# Mutating a minibinder against an alligator Myb/SANT-like domain

The target was a Myb/SANT-like DNA-binding domain-containing protein from the American alligator, *Alligator mississippiensis*; the sequence used may represent a single domain of it. The binder was a helical miniprotein of 83 residues.

Target sequence: MSQKAKASSMELTPQEDDTFDACGHNWTQEELEDLINFWSEERIIDRLESRRNKPVYVEIAKGMQVRGHNRDWTQVYCKIKSLRSAFYRAKDANSF

Starting binder: EEEEEEGLSPEQRRARRFRRRVRRIVRRVAREAGLPQSVVLELKAAVIEMSRLARRGRMSEEEAEEFVLELVRLVQRAAEAAQ

Predicted complex (target, then binder):
Amino acid sequence: MSQKAKASSMELTPQEDDTFDACGHNWTQEELEDLINFWSEERIIDRLESRRNKPVYVEIAKGMQVRGHNRDWTQVYCKIKSLRSAFYRAKDANSF
Amino acid sequence: EEEEEEGLSPEQRRARRFRRRVRRIVRRVAREAGLPQSVVLELKAAVIEMSRLARRGRMSEEEAEEFVLELVRLVQRAAEAAQ
Repeated sequence: MSQKAKASSMELTPQEDDTFDACGHNWTQEELEDLINFWSEERIIDRLESRRNKPVYVEIAKGMQVRGHNRDWTQVYCKIKSLRSAFYRAKDANSF
Repeated sequence: EEEEEEGLSPEQRRARRFRRRVRRIVRRVAREAGLPQSVVLELKAAVIEMSRLARRGRMSEEEAEEFVLELVRLVQRAAEAAQ
């Protein structure tokens, strides 16, 4: 009935629904640029399609840290998911 | 003709051509219109996601390309109206 499993709380924490940029505060333009550059690499895109893609997010986070950004793999994962959600909202909101 | 074809599936080659084509358009528009980098980055993320949808069969490659081009045109119009 109203007793929900605790599993749903895991999706609330990394989600963007309640908090703008819940994936870590104040993503700067430089951080976003580096994230997008890593995400857009063909090897990264291909490996993100596999079921076991957590190591890919870890690899992106390592690259971010080498460039001086304080972002771990969960923040990277959450931000990419946030960007995807923003895309789908824009696609649905207007008749582009 | 100087594309990276070795070791790629036909789907991967299509997705790479799509991303290259749209990325080139986004770069040109961003430079000419002086778009904010945050907007350019969101457009780049959209290109990645549309390529993924097309590869998974959830949207045709042509639909994905048209949507991204429409996004670019909307941003271009907004930038022209602001100036």

The site lay on the target's helices. It combined a hydrophobic surface, including L32, I36, W39, I45, L83, F87 and Y88, with the acidic residues E33, E42, D46 and E49 and the basic R84. The binder faced it mainly with its second helix, flanked by parts of the first and third. Both chains have an E42 and an E49, so it matters which chain is meant.

Nothing here was measured in a laboratory: every structure and every effect on binding is a computer prediction. Each design added mutations to the parent sequence, the best binder up to that point, and was compared with it.

## Design 1: E49I/R55N

The E49I/R55N pair was predicted to destabilize the complex. In the parent sequence, binder E49 on helix 2 packed against target R84, F87 and Y88, forming a salt bridge with R84 and a hydrogen bond with Y88. Binder R55 paired with target D46.

Isoleucine can make neither of the glutamate's polar bonds, and asparagine lacks arginine's charge and reach. Either loss could have mattered, and the variant had no reliable pose to inspect. Both mutations were dropped.

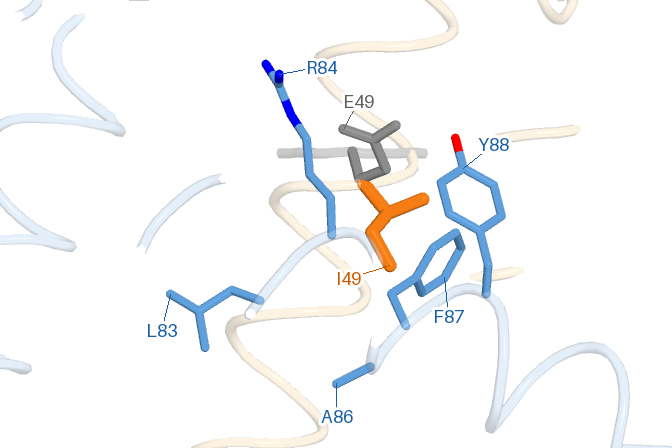
E49I laid onto the parent's pose near target R84, F87 and Y88, with the old side chain in gray, the new one in orange and target residues in blue. These views use one predicted model apiece and draw its polar contacts as dashes; the text goes by what most predictions agree on, which may be fewer bonds.

## Design 2: R16Y

R16Y left the predicted stability about the same. Binder R16, on helix 1, had formed salt bridges with target E42 and D46, whereas the tyrosine made no consistent contact. Exposed salt bridges often contribute little because water competes for both partners, which may be why these could be spared. The parent sequence was retained.

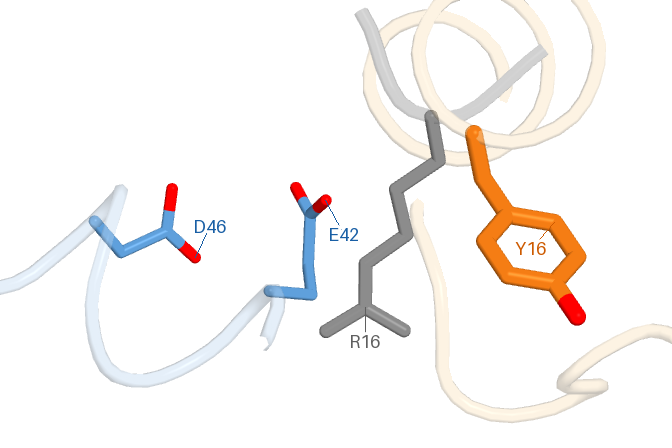
R16Y beside target E42 and D46.

## Design 3: Q37E

With Q37E, the complex was predicted to be neither more nor less stable. Binder Q37, on helix 2, had hydrogen-bonded to target E33. The glutamate packed against target Q29 and placed its negative charge near E33. The new packing may have offset the repulsion, or the position may simply have mattered little. The mutation was not kept.

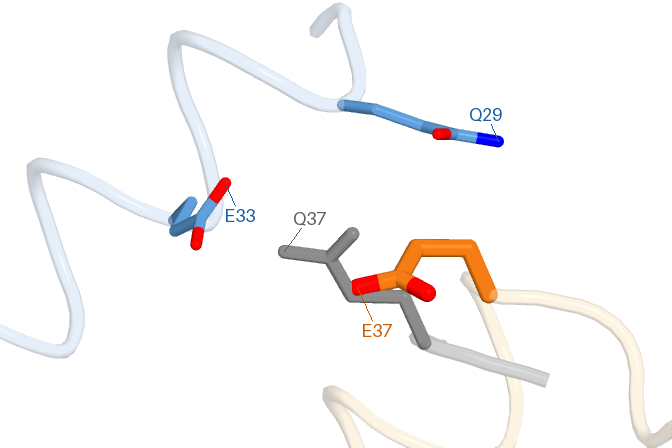
Q37E with target Q29 and E33.

## Design 4: I48V/E49L

Combining I48V with E49L was predicted to destabilize the complex. Binder I48 had rested against target W39, S40 and I45, and valine, one carbon smaller, would be expected to fill that space less fully. Leucine at binder position 49 offered a hydrophobic surface but no partner for the charge of target R84 or the hydroxyl of Y88.

The model could not place this variant with confidence, and the two effects could not be separated. The parent sequence stood.

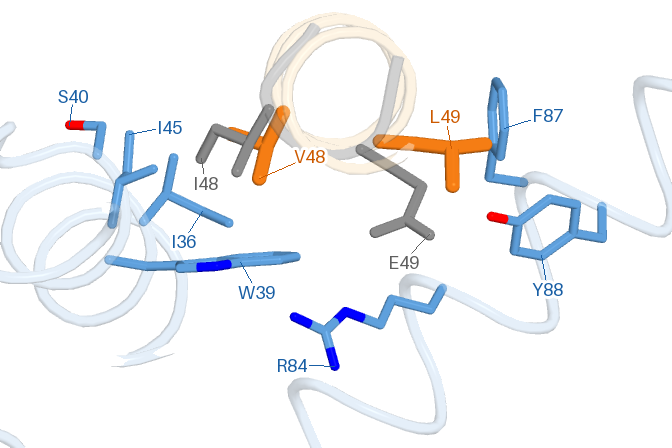
I48V/E49L laid onto the parent's pose, among target W39, I45, R84, F87 and Y88.

## Design 5: R16S/F67Y

No appreciable change in stability was predicted for R16S/F67Y. Serine at binder position 16 only grazed target E42, again suggesting that the arginine's salt bridges were dispensable.

Binder F67, on helix 3, had packed against target F87, K91 and F96. Tyrosine kept the contacts with F87 and K91, lost F96 and hydrogen-bonded to the backbone of target A90 and K91. Those new bonds brought the pair no net advantage, and neither mutation was carried forward.

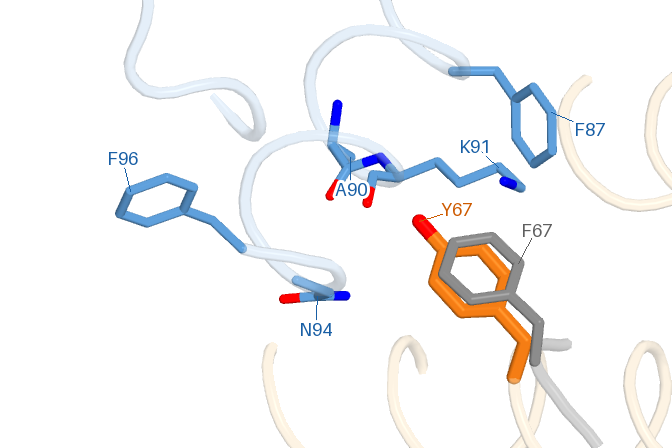
F67Y near target F87, A90, K91 and F96.

## Design 6: F67T

F67T was predicted to stabilize the complex greatly. The small threonine gave up the ring's packing on target F87, K91 and F96, retaining only a light touch on F87.

Contacts also changed elsewhere. Binder L8 packed against target E42, which binder R16 released. Binder R19 gained a hydrogen bond to the backbone of target S40, and binder E70 met target N94. A bulky ring at position 67, whether phenylalanine or tyrosine, may have kept the rest of the binder from seating well. F67T became part of the parent sequence.

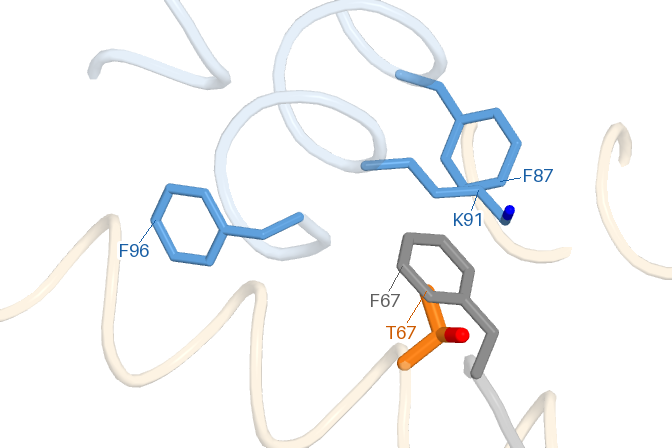
F67T beside target F87, K91 and F96.

## Design 7: R19E

A large destabilization was predicted for R19E. From helix 1, binder R19 had formed a salt bridge with target E42, hydrogen-bonded to the S40 backbone and packed on I45. Glutamate lost these interactions and put a like charge next to target E42.

Binder R16 regained its salt bridge with target E42 and binder R55 reached I45, while binder L8 lost its packing. The neighboring arginines apparently could not make up for a reversed charge facing this acidic patch, and R19 was retained.

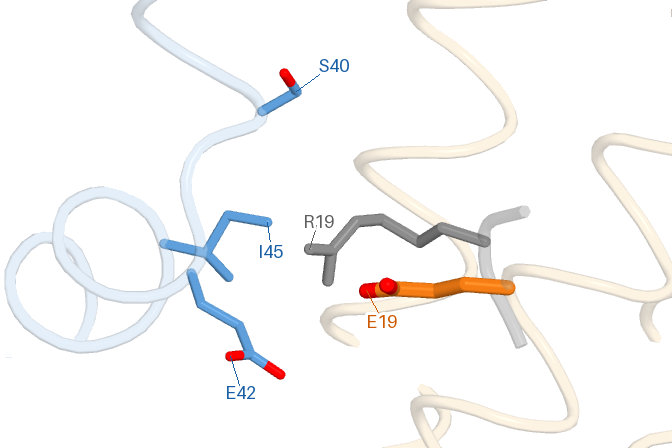
R19E with target S40, E42 and I45.

## Design 8: E49T

On its own, E49T was predicted to destabilize the complex severely. No dependable pose emerged. Threonine can form hydrogen bonds, but it is short and uncharged, so it probably could not replace the glutamate's links to target R84 and Y88. Unlike the earlier double mutants, this design isolated binder position 49 and pointed to a need for more than polarity there. The glutamate stayed.

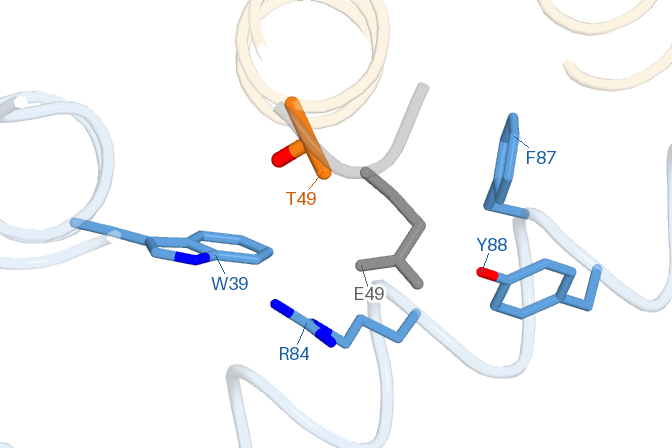
E49T near target W39, R84, F87 and Y88.

## Design 9: E42D

Binder E42D was predicted to destabilize the complex sharply. The glutamate, on helix 2, had made only marginal contact with target L83, and the aspartate variant yielded no trustworthy pose.

So slight a contact does not explain the result. Aspartate keeps the charge but is shorter and less favorable in a helix, so it may have disturbed the main binding helix. The mutation was discarded.

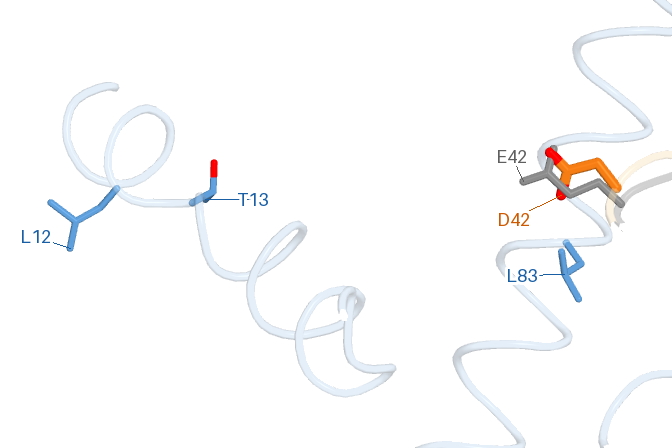
Binder E42D near target L12, T13 and L83.

## Design 10: A46S

The model predicted that A46S would destabilize the complex. Both alanine and serine at this helix 2 position packed on target F87, but in the variant, binder R19 lost its hydrogen bond to the target S40 backbone. A hydroxyl pressed against an aromatic ring sheds water without gaining a good partner, which may account for the cost. Alanine was kept.

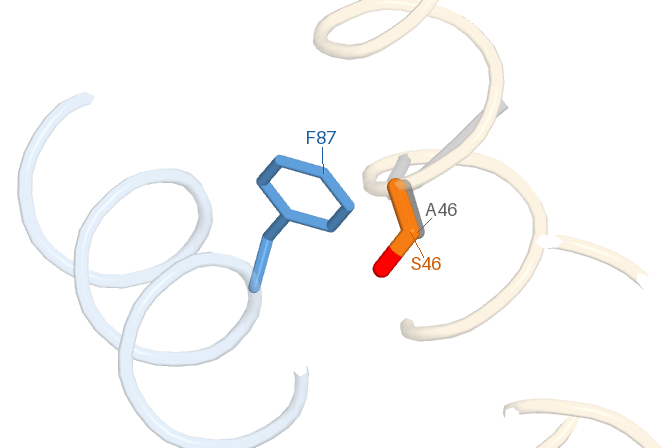
A46S against target F87.

## Design 11: K44Y

K44Y was predicted to stabilize the complex. By this stage, the lysine on binder helix 2 merely brushed target I36, and the tyrosine did the same.

The differences appeared farther away. Binder T67 gained packing on target K91, binder L74 moved from target A90 to N94, and binder L53 lost contact with target F87. An uncharged ring may suit the neighborhood of I36 better than a lysine, but the contacts gave no clear explanation. K44Y joined F67T in the parent sequence.

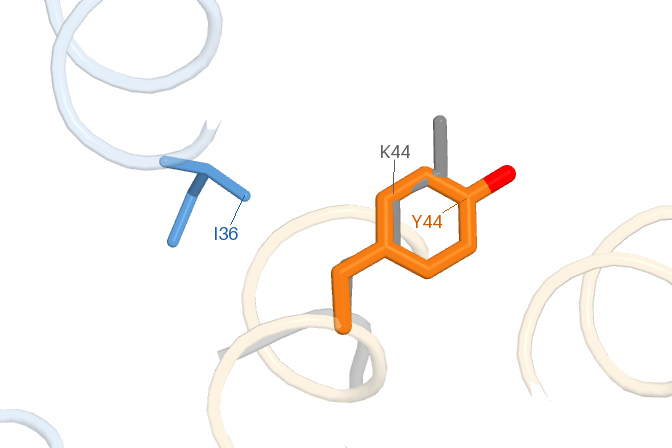
K44Y next to target I36.

## Design 12: A46V

Introducing A46V was predicted to destabilize the complex. Valine still packed on target F87, but the binder shifted. Its Y44 settled against target I36, while its L53 and T67 lost contact with target Y88 and K91, respectively.

With serine and valine both disfavored, position 46 seemed to have little room for anything larger than alanine, whether polar or hydrophobic. The parent sequence was unchanged.

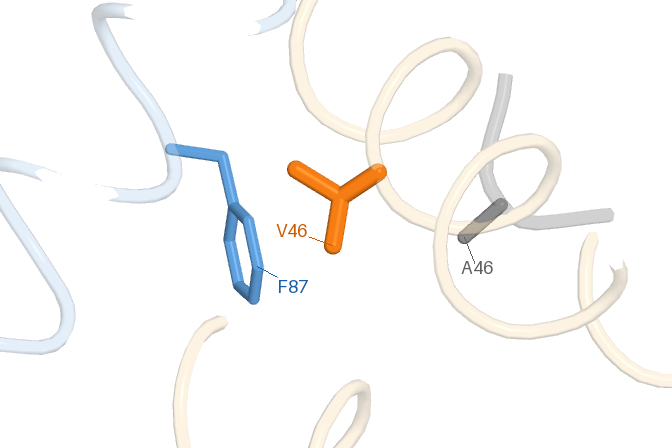
A46V against target F87.

## Design 13: V39T/E61V

Together, V39T and E61V were predicted to stabilize the complex. Neither binder position, 39 on helix 2 or 61 on helix 3, made a persistent target contact before or after mutation.

Binder L53 moved from target Y88 back to F87, while binder T67 and L74 lost their packing on target K91 and N94. These changes do not explain the gain, which may have arisen indirectly within the binder and cannot be assigned to either mutation. Both entered the parent sequence.

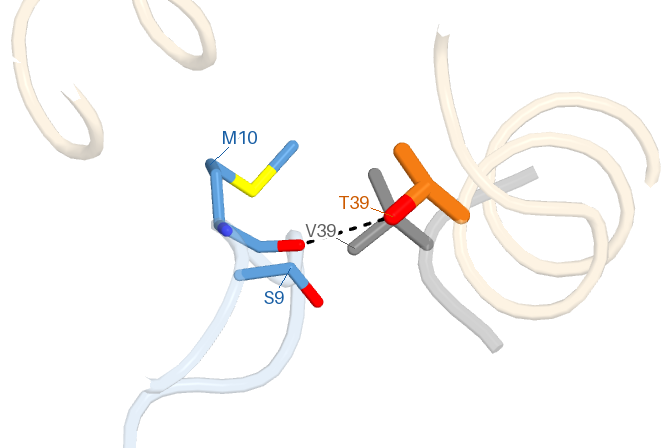
V39T near target S9 and M10, with the previous binder laid onto the new pose.

## Design 14: L71F

For L71F, the prediction was a strongly destabilized complex. Binder L71, on helix 3, had lightly touched target F87 and A90, and phenylalanine packed against both more fully.

Elsewhere, however, binder Q12 lost its hydrogen bond to target D46, and binder E42 lost its packing on target L83. The larger ring may have acted as a wedge, gaining local contact at the expense of the overall fit. Leucine was retained.

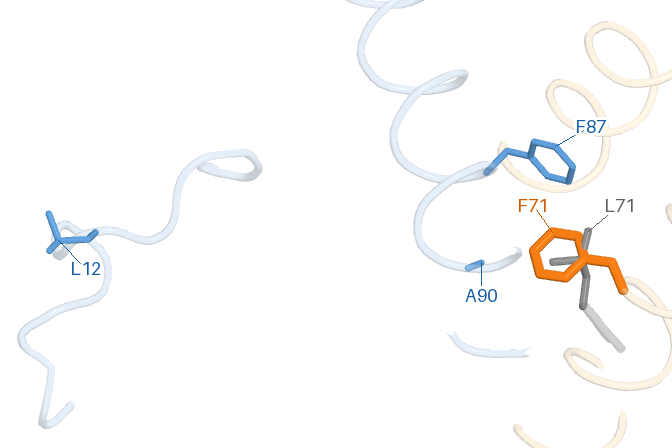
L71F with target L12, F87 and A90.

## Design 15: R19E

Applied to the updated parent sequence, R19E was again predicted to destabilize the complex greatly. Binder R19 had still been engaging target S40, E42 and I45, and this time the glutamate variant could not be positioned reliably. The intervening mutations had evidently not made a negative charge tolerable here, so the arginine remained.

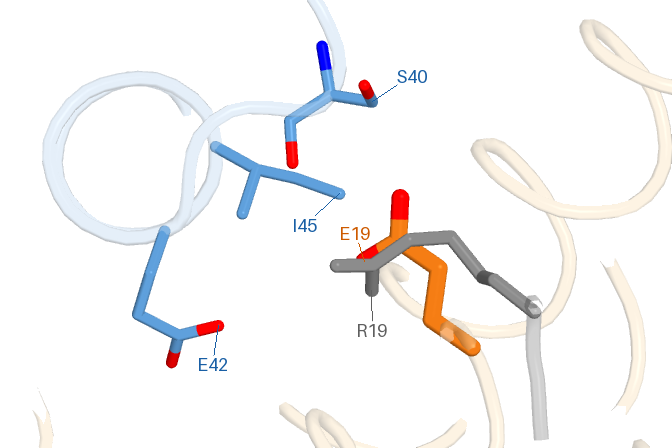
R19E near target S40, E42 and I45.

## Design 16: E49H/L71A

E49H/L71A was predicted to destabilize the complex substantially. Histidine at binder position 49 could not supply a negative charge for target R84, and alanine at 71 removed most of a side chain lying near target F87 and A90.

The variant had no credible pose. Its outcome agreed with the other replacements of binder E49, although L71A may have contributed. Neither mutation was adopted.

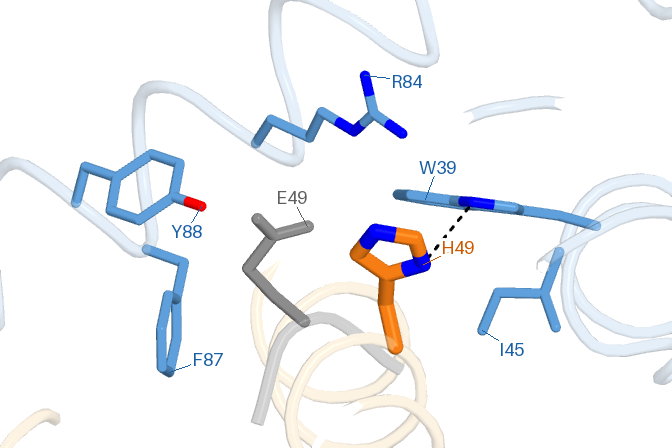
E49H among target W39, I45, R84, F87 and Y88.

## The resulting binder

The best design was Design 13, carrying V39T, K44Y, E61V and F67T. It was predicted to form a far more stable complex than the starting binder, with a confidently modelled interface.

Final binder: EEEEEEGLSPEQRRARRFRRRVRRIVRRVAREAGLPQSTVLELYAAVIEMSRLARRGRMSVEEAEETVLELVRLVQRAAEAAQ

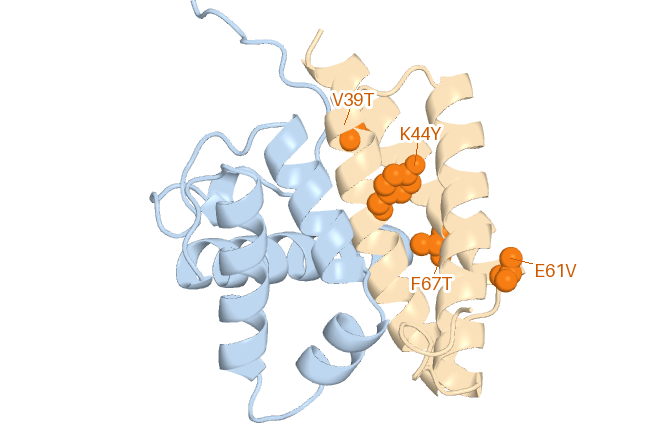
The whole final complex, with the target in pale blue, the binder in pale orange and side chains that differ from the start as orange spheres.

## What this target wants from a binder

The predictions favored a helix laid across the target's hydrophobic surface, with complementary charges around it. Binder L41 covered target L32, binder A45 and I48 met W39, and binder A46, M50 and L53 gathered around F87. Of these, only position 46 was mutated alone, and it preferred alanine to serine or valine.

The clearest polar preferences were glutamate at binder position 49, bonding to target R84 and Y88, and arginine at 19, engaging target E42 and the S40 backbone. Binder Q12, R23, R52, R55 and R56 added further polar contacts whose individual value was not established, while positions 16 and 37 tolerated the changes tried.

On helix 3, the models favored a small threonine at 67 and leucine at 71 over aromatic rings. They also favored tyrosine at 44 and the V39T/E61V pair, for less evident reasons. The changes they disfavored were removing the acid at binder position 49, reversing the charge at 19, shortening binder E42 to aspartate and crowding target F87 with larger side chains.